# Shaping a nanobody against a HicA family toxin

The starting design is a nanobody that lays its three binding loops, CDR1 to CDR3, against the helices of a type II toxin-antitoxin system HicA family toxin from Bacillales. All structures and binding effects described here are a prediction model's estimates, presumably reasonable but not measured.

Target sequence: MSRIEKKFEKIIRSPDNTDWRELETLIKYYGCQVKEGRSHKIVFHKIRNRPLTISVHGGKVKTVYVKEIIKLIEEIREEDNYD

Starting nanobody: QVQLVESGGGLVQAGDSLRLSCAASGRTLIFIYMGWFRQAPGKERERVASIGLLGDRIDYADSVKGRFTISRDNAKRTLYLQMNTLKPEDTAVYYCAAKGPSGKTYWGQGTQVTVSS

Co-folded model of the target and the binder:
């Protein structure tokens, strides 16, 4: 099992209070860019017109934002060929 | 190793219903997307329906909208296709497909669905 598969599964199995650094590594693998805001991270991907804003508290990300990232990853993989 | 196995195909009359299942076996892997494809003789394989990991991102081919319902059970690693109001033009080999986190796609061997008039 590849490193990205393991990281994805770890996050999906226990999404509550996910480590931001773990999540950041995952989304960069999928082609996202991340900019720092004051109390949040701004996540860009070319597939979307608007960035996704993620609140991070003590290096942790709440489940609601992890689910938003999963939705983005679904969109990215939907654009991939099934070949 | 990951294997996808379809079941539930068969010969039915127009207007009947069938429920297809696709069970994943082998190495535990979470699929970002799962879907059903079909191929009739002499035709290109076409997407029938797809469903995302969270179960709220669902898409259907126009030809099956309102008649077919895709669903997935992540705990059982199983994908379903409820096919209602079947028509002779739905006759095809139906394939299960799943896409892992790395983008690798896994395919089943297919199950035959035949709808007689």
């Amino acid at each position: 099992m590849s490193r990205i598969e393991k990281k994805f599964e770890k996050i999906i199995r226990s999404p509550d209070n996910t480590d931001w650094r773990e999540l950041e590594t995952l989304i960069k693998y999928y082609g996202c860019q991340v900019k720092e805001g004051r109390s949040h991270k701004i996540v860009f991907h070319k597939i979307r017109n608007r960035p996704l804003t993620i609140s991070v508290h003590g290096g942790k990300v709440k489940t609601v934002y992890v689910k938003e990232i999963i939705k983005l990853i679904e969109e990215i993989r939907e654009e991939d060929n099934y070949d | 190793q990951v294997q996808l196995v379809e079941s539930g195909g068969g010969l039915v009359q127009a207007g009947d219903s069938l429920r297809l299942s696709c069970a994943a076996s082998g190495r535990t892997l979470i699929f970002i997307y799962m879907g059903w494809f079909r191929q009739a003789p002499g035709k290109e394989r076409e997407r029938v329906a797809s469903i995302g990991l969270l179960g709220d991102r669902i898409d259907y081919a126009d030809s099956v909208k309102g008649r077919f319902t895709i669903s997935r059970d992540n705990a059982k690693r199983t994908l379903y296709l409820q096919m209602n109001t079947l028509k002779p033009e739905d006759t095809a080999v139906y394939y299960c497909a799943a896409k892992g986190p790395s983008g690798k796609t896994y395919w089943g061997q297919g199950t035959q669905v035949t709808v007689s008039s």

Numbering is sequential along each chain, not by an antibody scheme. The binder's CDR1 and CDR3 meet around the target's Phe8, while CDR2 lies along the helix carrying target Lys71, Glu74 and Glu78. CDR3 and the framework also touch Tyr82 in the target's tail. Each trial swaps binder residues in the working design, the best so far, and is compared with it.

## The loops around target Phe8

The first trial puts threonine in place of Gly100, a CDR3 residue that only grazes target Arg77. The swap is predicted to be harmless but no gain, and is not kept. Thr100 hydrogen-bonds to target Glu5, but binder Leu29 loses touch with that residue, so the changes may cancel.

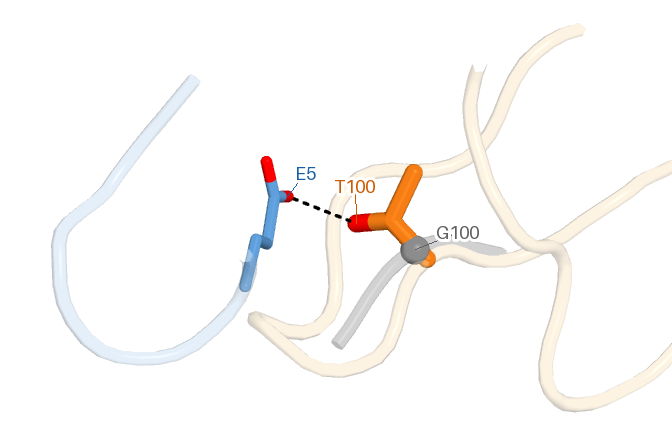
Threonine in place of Gly100 beside target Glu5, with the old residue gray, the new one orange and the target blue. The close-ups each come from a single predicted structure, whose polar contacts are dashed; the description keeps to bonds found in a majority of the models.

Next comes glutamine in place of Leu53, which in CDR2 rests against target Phe8 and Ile12 and bonds to Glu74 through its backbone. Predicted affinity is lower, and the leucine stays. The variant cannot be placed reliably; a polar amide probably suits this oily patch poorly.

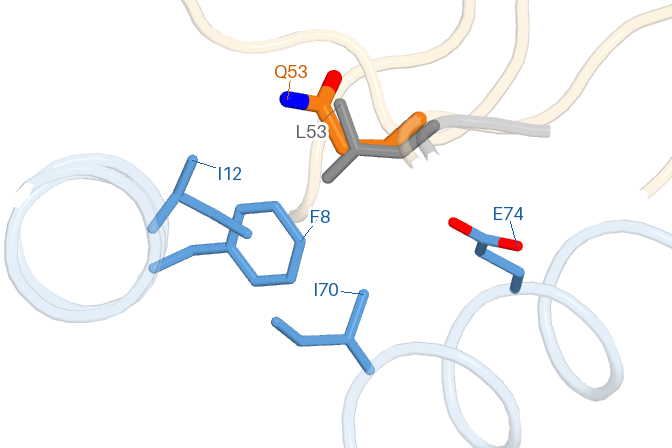
Glutamine in place of Leu53, with target Phe8, Ile12, Ile70 and Glu74.

Two CDR1 swaps follow: glutamine in place of Arg27, which forms a salt bridge with target Glu5, and phenylalanine in place of Ile32, which sits among target Phe8, Tyr30, Ile73, Glu74 and Arg77. The pair is predicted to be harmful and is dropped. No dependable pose emerges, and either the lost charge or crowding by the ring could be responsible.

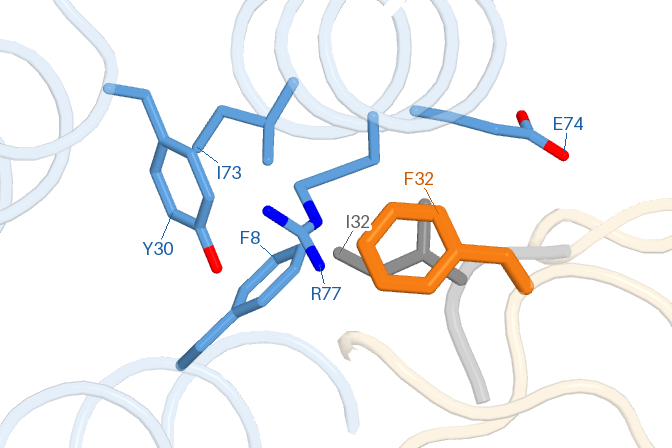
Phenylalanine in place of Ile32, amid target Phe8, Tyr30, Ile73, Glu74 and Arg77.

## The charged helix and its neighbors

In CDR2, a trial puts glutamate in place of Asp56 and asparagine in place of Asp59. Asp56 pairs with target Lys71 but lies near Glu74, and Asp59 lies near target Glu78. Predicted affinity is higher, and both swaps enter the working design. The longer Glu56 keeps the salt bridge without the close approach to Glu74, while neutral Asn59 hydrogen-bonds to Glu78. Less repulsion between acids is the likely benefit, though neither swap is tested alone.

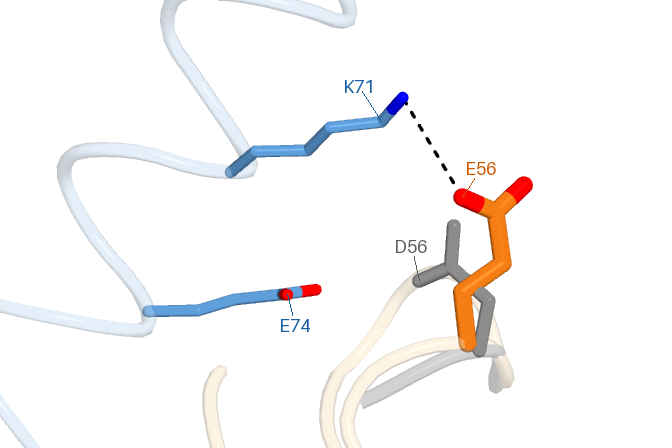
Glutamate in place of Asp56, near target Lys71 and Glu74.

The next variant has phenylalanine in place of Arg57 and methionine in place of Gly100. The arginine lies along target Glu74 and Glu75 and pairs with Glu78; the glycine skims Arg77. Predicted affinity falls sharply, so neither is kept. Met100 reaches target Glu5, and Phe57 touches all three of the arginine's partners but cannot offset their charge, a plausible source of the loss.

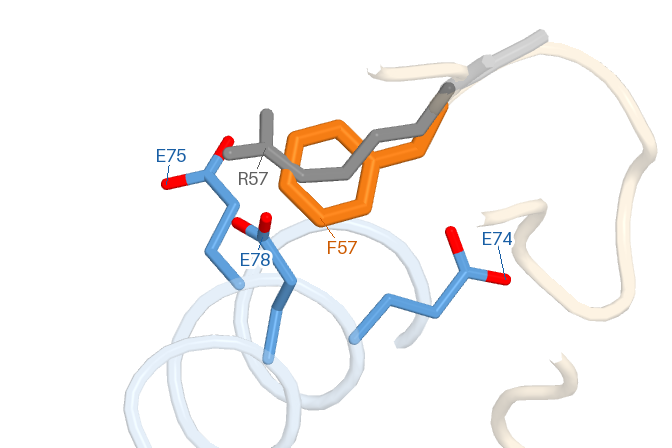
Phenylalanine in place of Arg57, with target Glu74, Glu75 and Glu78.

CDR1 then receives aspartate in place of Ile30, which touches target Phe8, Glu9 and Ile12, and tryptophan in place of Ile32, which touches Phe8, Ile73, Glu74 and Arg77. This is predicted to be very harmful, and both isoleucines remain. The binding position becomes uncertain. An acid beside Glu9 and a bulky ring in a snug site are both suspects.

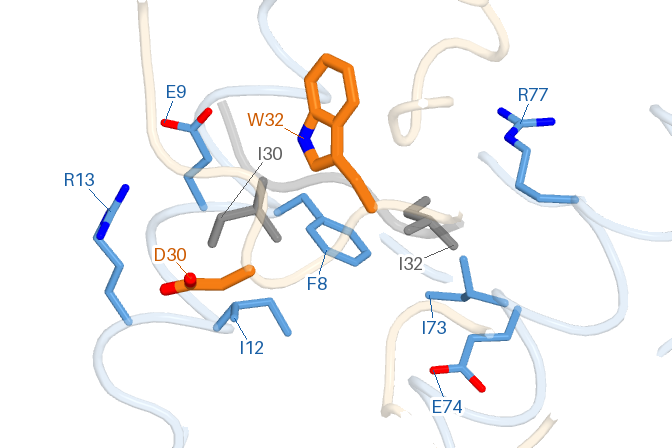
Aspartate in place of Ile30 and tryptophan in place of Ile32, overlaid on the earlier pose near target Phe8, Glu9, Ile12 and Ile73.

Another trial combines lysine in place of Thr28, which hydrogen-bonds to target Arg13, with phenylalanine in place of Leu53, the neighbor of target Phe8 and Ile12. With predicted affinity lower, it is set aside. Lys28 gives up the hydrogen bond, and Phe53 keeps Ile12 but loses Phe8. Either loss could matter, and a larger hydrophobic residue need not fit better.

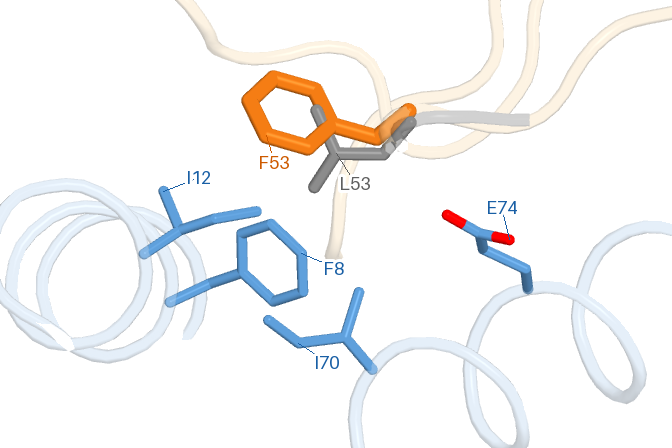
Phenylalanine in place of Leu53, with target Phe8, Ile12, Ile70 and Glu74.

Arginine is now tried in place of both Gly52, which brushes target Glu74, and Lys99, which lies against target Arg77. The double swap is predicted to be harmful and is discarded. Arg52 gains a salt bridge with target Glu78, and Arg99 bonds to the backbone of Arg77 and Asn81. However, binder Ile32, Tyr33 and Leu54 each lose a contact, suggesting that the added bulk displaces its neighbors.

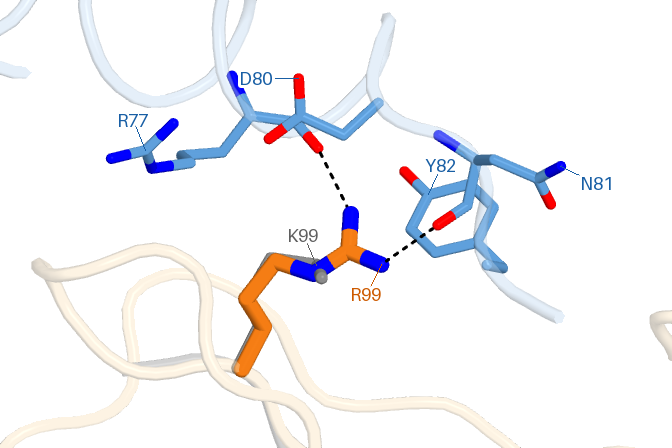
Arginine in place of Lys99, with target Arg77, Asp80, Asn81 and Tyr82.

A single CDR1 swap puts isoleucine in place of Tyr33, which touches and hydrogen-bonds to target Glu78. Predicted affinity is much higher, and Ile33 joins the working design. It nestles against target Glu74, Arg77 and Glu78, whose side chains have nonpolar stems as well as charged tips. Binder Ser50 now bonds to Glu78, and Trp107 meets target Tyr82. The smaller residue probably lets the surfaces settle together.

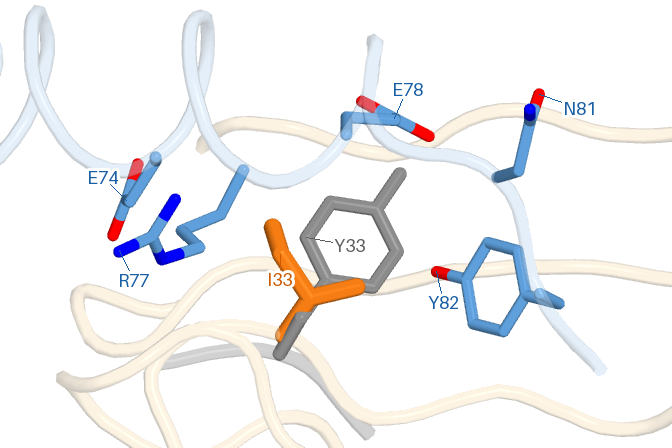
Isoleucine in place of Tyr33, with target Glu74, Arg77, Glu78, Asn81 and Tyr82.

## Around target Glu5 and Glu78

Valine in place of Leu29, which leans on target Glu5, is paired with threonine in place of Gly100, at the fringe of target Arg77. Predicted affinity is about the same, and the working design stands. Binder Thr100 and Ser102 bond to Glu5, while Val29 makes no lasting contact and Arg27 loses its salt bridge. Glu5 seems simply to change partners.

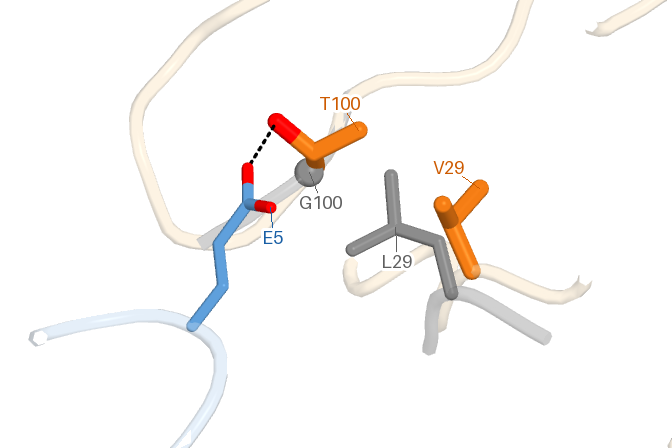
Valine in place of Leu29 and threonine in place of Gly100, around target Glu5.

Threonine in place of Gly100 is then tried alone, again replacing a faint contact with target Arg77. It is predicted to be harmless, with no advantage, and is left out. Binder Thr100 and Ser102 again take over target Glu5 from Arg27 and Leu29, apparently an even exchange.

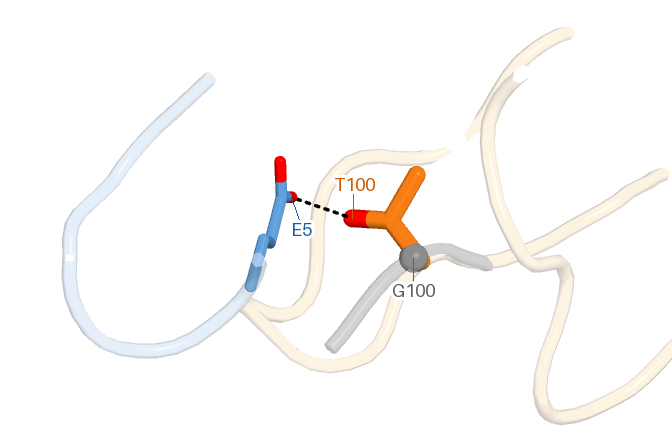
Threonine in place of Gly100, beside target Glu5.

The following trial has isoleucine in place of Arg57 and aspartate in place of Asn59. Both old residues engage target Glu78, by a salt bridge and a hydrogen bond respectively. The swaps are predicted to be severely harmful and are rejected. Neither new residue holds a steady contact. Removing a positive charge and adding a negative one probably leaves CDR2 ill matched to this acidic surface.

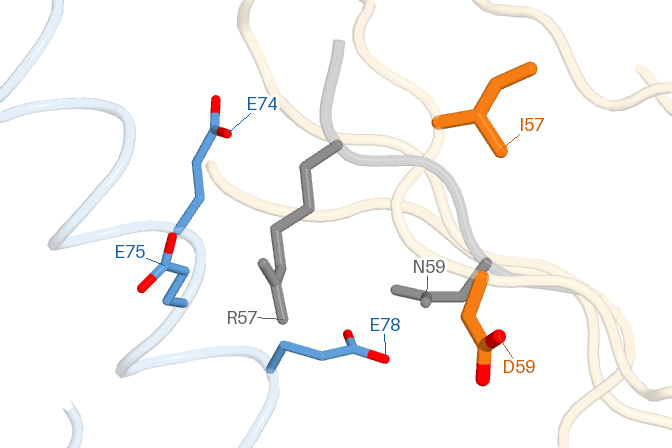
Isoleucine in place of Arg57 and aspartate in place of Asn59, near target Glu74, Glu75 and Glu78.

Valine in place of Ile33, which contacts target Glu74, Arg77 and Glu78, is combined with threonine in place of Gly100, still scarcely touching Arg77. The combination is predicted to be helpful and becomes the working design. Val33 keeps Glu74 and Glu78, Thr100 bonds to target Glu5, and binder Arg57 adds a salt bridge with target Glu75. Since threonine alone makes no difference, the gain probably comes from the smaller valine or from the two together.

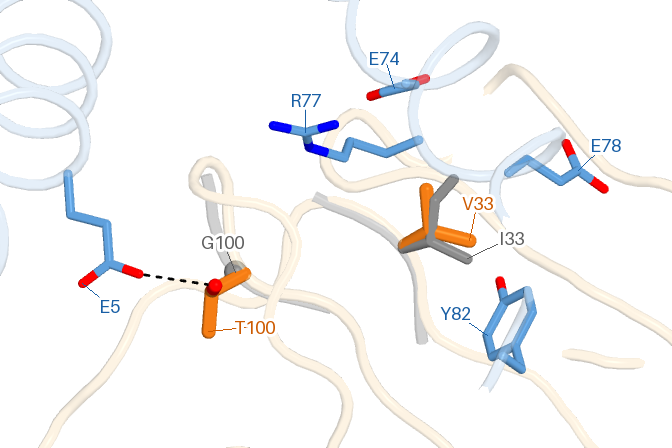
Valine in place of Ile33 and threonine in place of Gly100, with target Glu5, Glu74, Arg77 and Glu78.

## The contacts of CDR2, CDR3 and CDR1

Arginine goes in place of both Glu56, the partner of target Lys71, and Asn59, which bonds to target Glu78. Predicted affinity drops, and the swaps are not retained. Arg56 finds no stable partner, and Arg59 only skims target Glu79. Both earlier bonds are gone, suggesting that positive charge is no general remedy on a helix that also carries lysines.

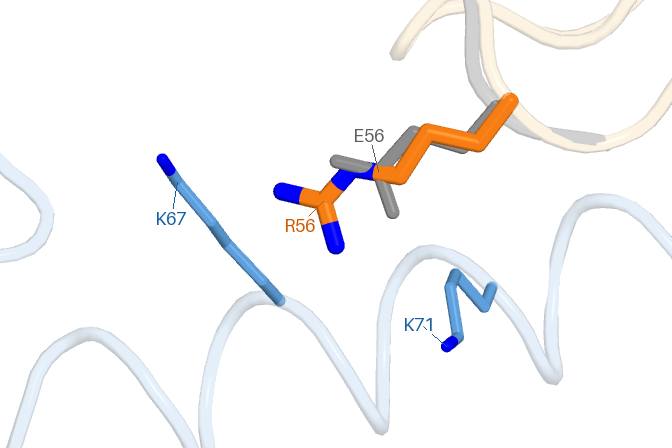
Arginine in place of Glu56, near target Lys67 and Lys71.

In CDR3 comes arginine in place of Pro101, which rests on target Glu5 and Phe8 while its backbone bonds to Tyr30 and Arg77. A large loss of affinity is predicted, so proline stays. The complex cannot be modelled with confidence. A long, charged side chain probably fits badly in this largely hydrophobic recess.

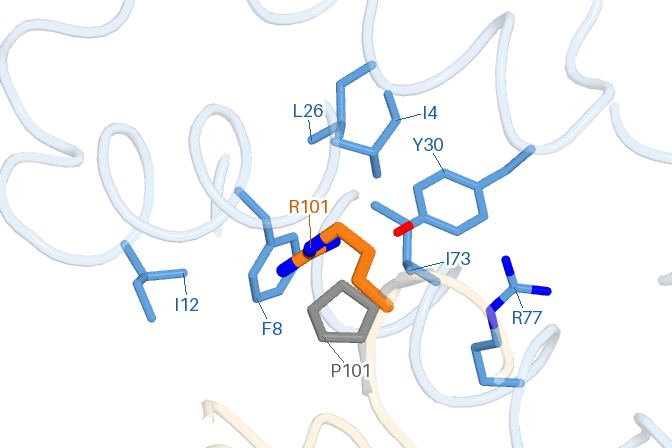
Arginine in place of Pro101, overlaid on the earlier pose among target Ile4, Phe8, Tyr30, Ile73 and Arg77.

A CDR2 variant carries aspartate in place of Ser50, which bonds to target Glu78, and phenylalanine in place of Leu54, which touches target Lys67 and Ile70 and bonds to Glu74 through its backbone. Predicted affinity is far lower, and the variant is abandoned. Asp50 sets an acid against Glu78, while Phe54 adds contact with target Lys71 but loses the backbone bond. Both changes could contribute.

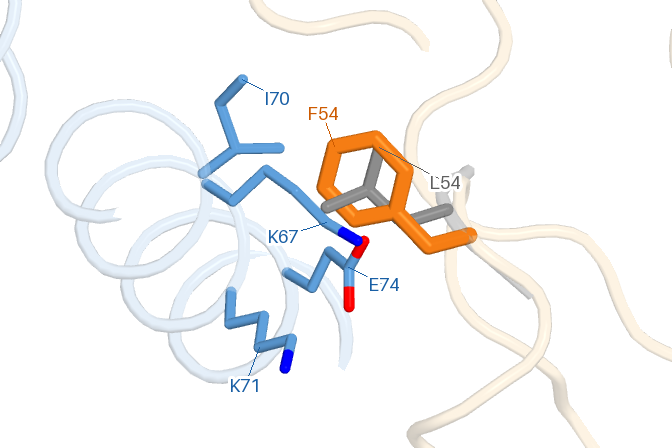
Phenylalanine in place of Leu54, with target Lys67, Ile70, Lys71 and Glu74.

Tryptophan in place of Glu56, which pairs with target Lys71, comes with serine in place of Pro101, beside target Glu5 and Phe8. Together they are predicted to be very harmful, and neither is adopted. Trp56 touches Lys71 without a salt bridge. Ser101 keeps the backbone bonds but leaves Glu5, and binder Ile30 slips off Phe8. Lost charge pairing and a looser loop are both plausible causes.

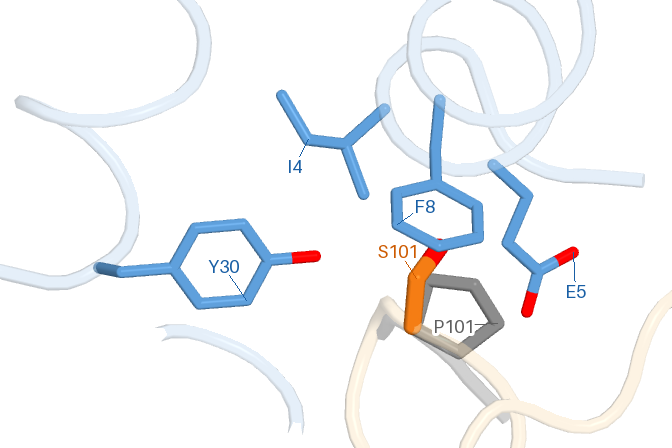
Serine in place of Pro101, with target Ile4, Glu5, Phe8 and Tyr30.

Valine in place of Leu29 is tested by itself, with the leucine now only grazing target Glu5. Predicted affinity is essentially unchanged, and leucine remains. Val29 has no steady target contact, so this position appears to contribute little.

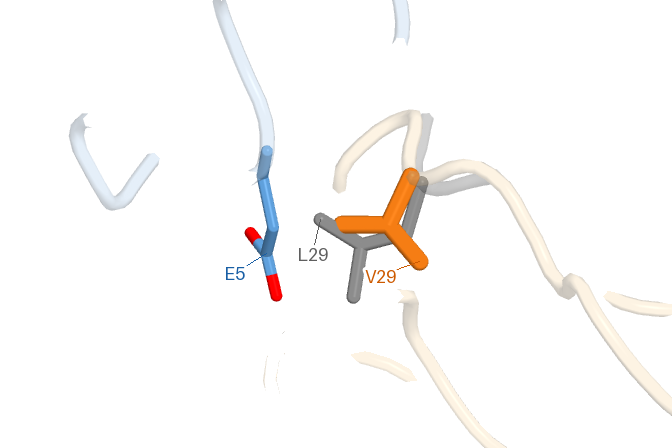
Valine in place of Leu29, near target Glu5.

## What the target favors

The best design overall carries Val33, Glu56, Asn59 and Thr100. Its predicted affinity is much higher than that of the start, and its interface is modelled with confidence.

Final nanobody: QVQLVESGGGLVQAGDSLRLSCAASGRTLIFIVMGWFRQAPGKERERVASIGLLGERINYADSVKGRFTISRDNAKRTLYLQMNTLKPEDTAVYYCAAKTPSGKTYWGQGTQVTVSS

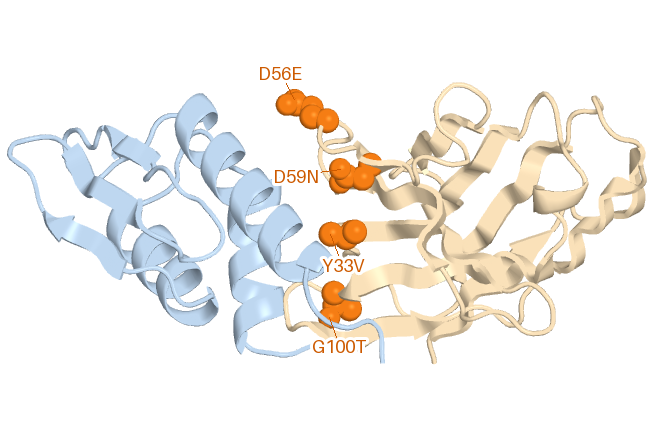
The final complex, with the target pale blue, the binder pale orange and the side chains that differ from the start as orange spheres.

The predictions favor compact hydrophobic side chains around target Phe8, Ile12 and Ile70, supplied by binder Ile30, Ile32, Leu53, Leu54 and Pro101. Variants with aromatic, polar or charged residues there all fare worse, though most carry a second swap. At binder position 33, a small branched residue is preferred to tyrosine.

Along the charged helix, the predictions favor matching each partner locally: binder Glu56 for target Lys71, Arg57 for Glu75 and Glu78, and neutral hydrogen-bonding residues at 50 and 59 for Glu78. Binder Lys99, Phe37 and Trp107 contact target Tyr82, while positions 29 and 100, near target Glu5, tolerate modest changes. The predictions argue against acids facing Glu78, extra bulk in close-fitting sites, and new contacts that displace established ones.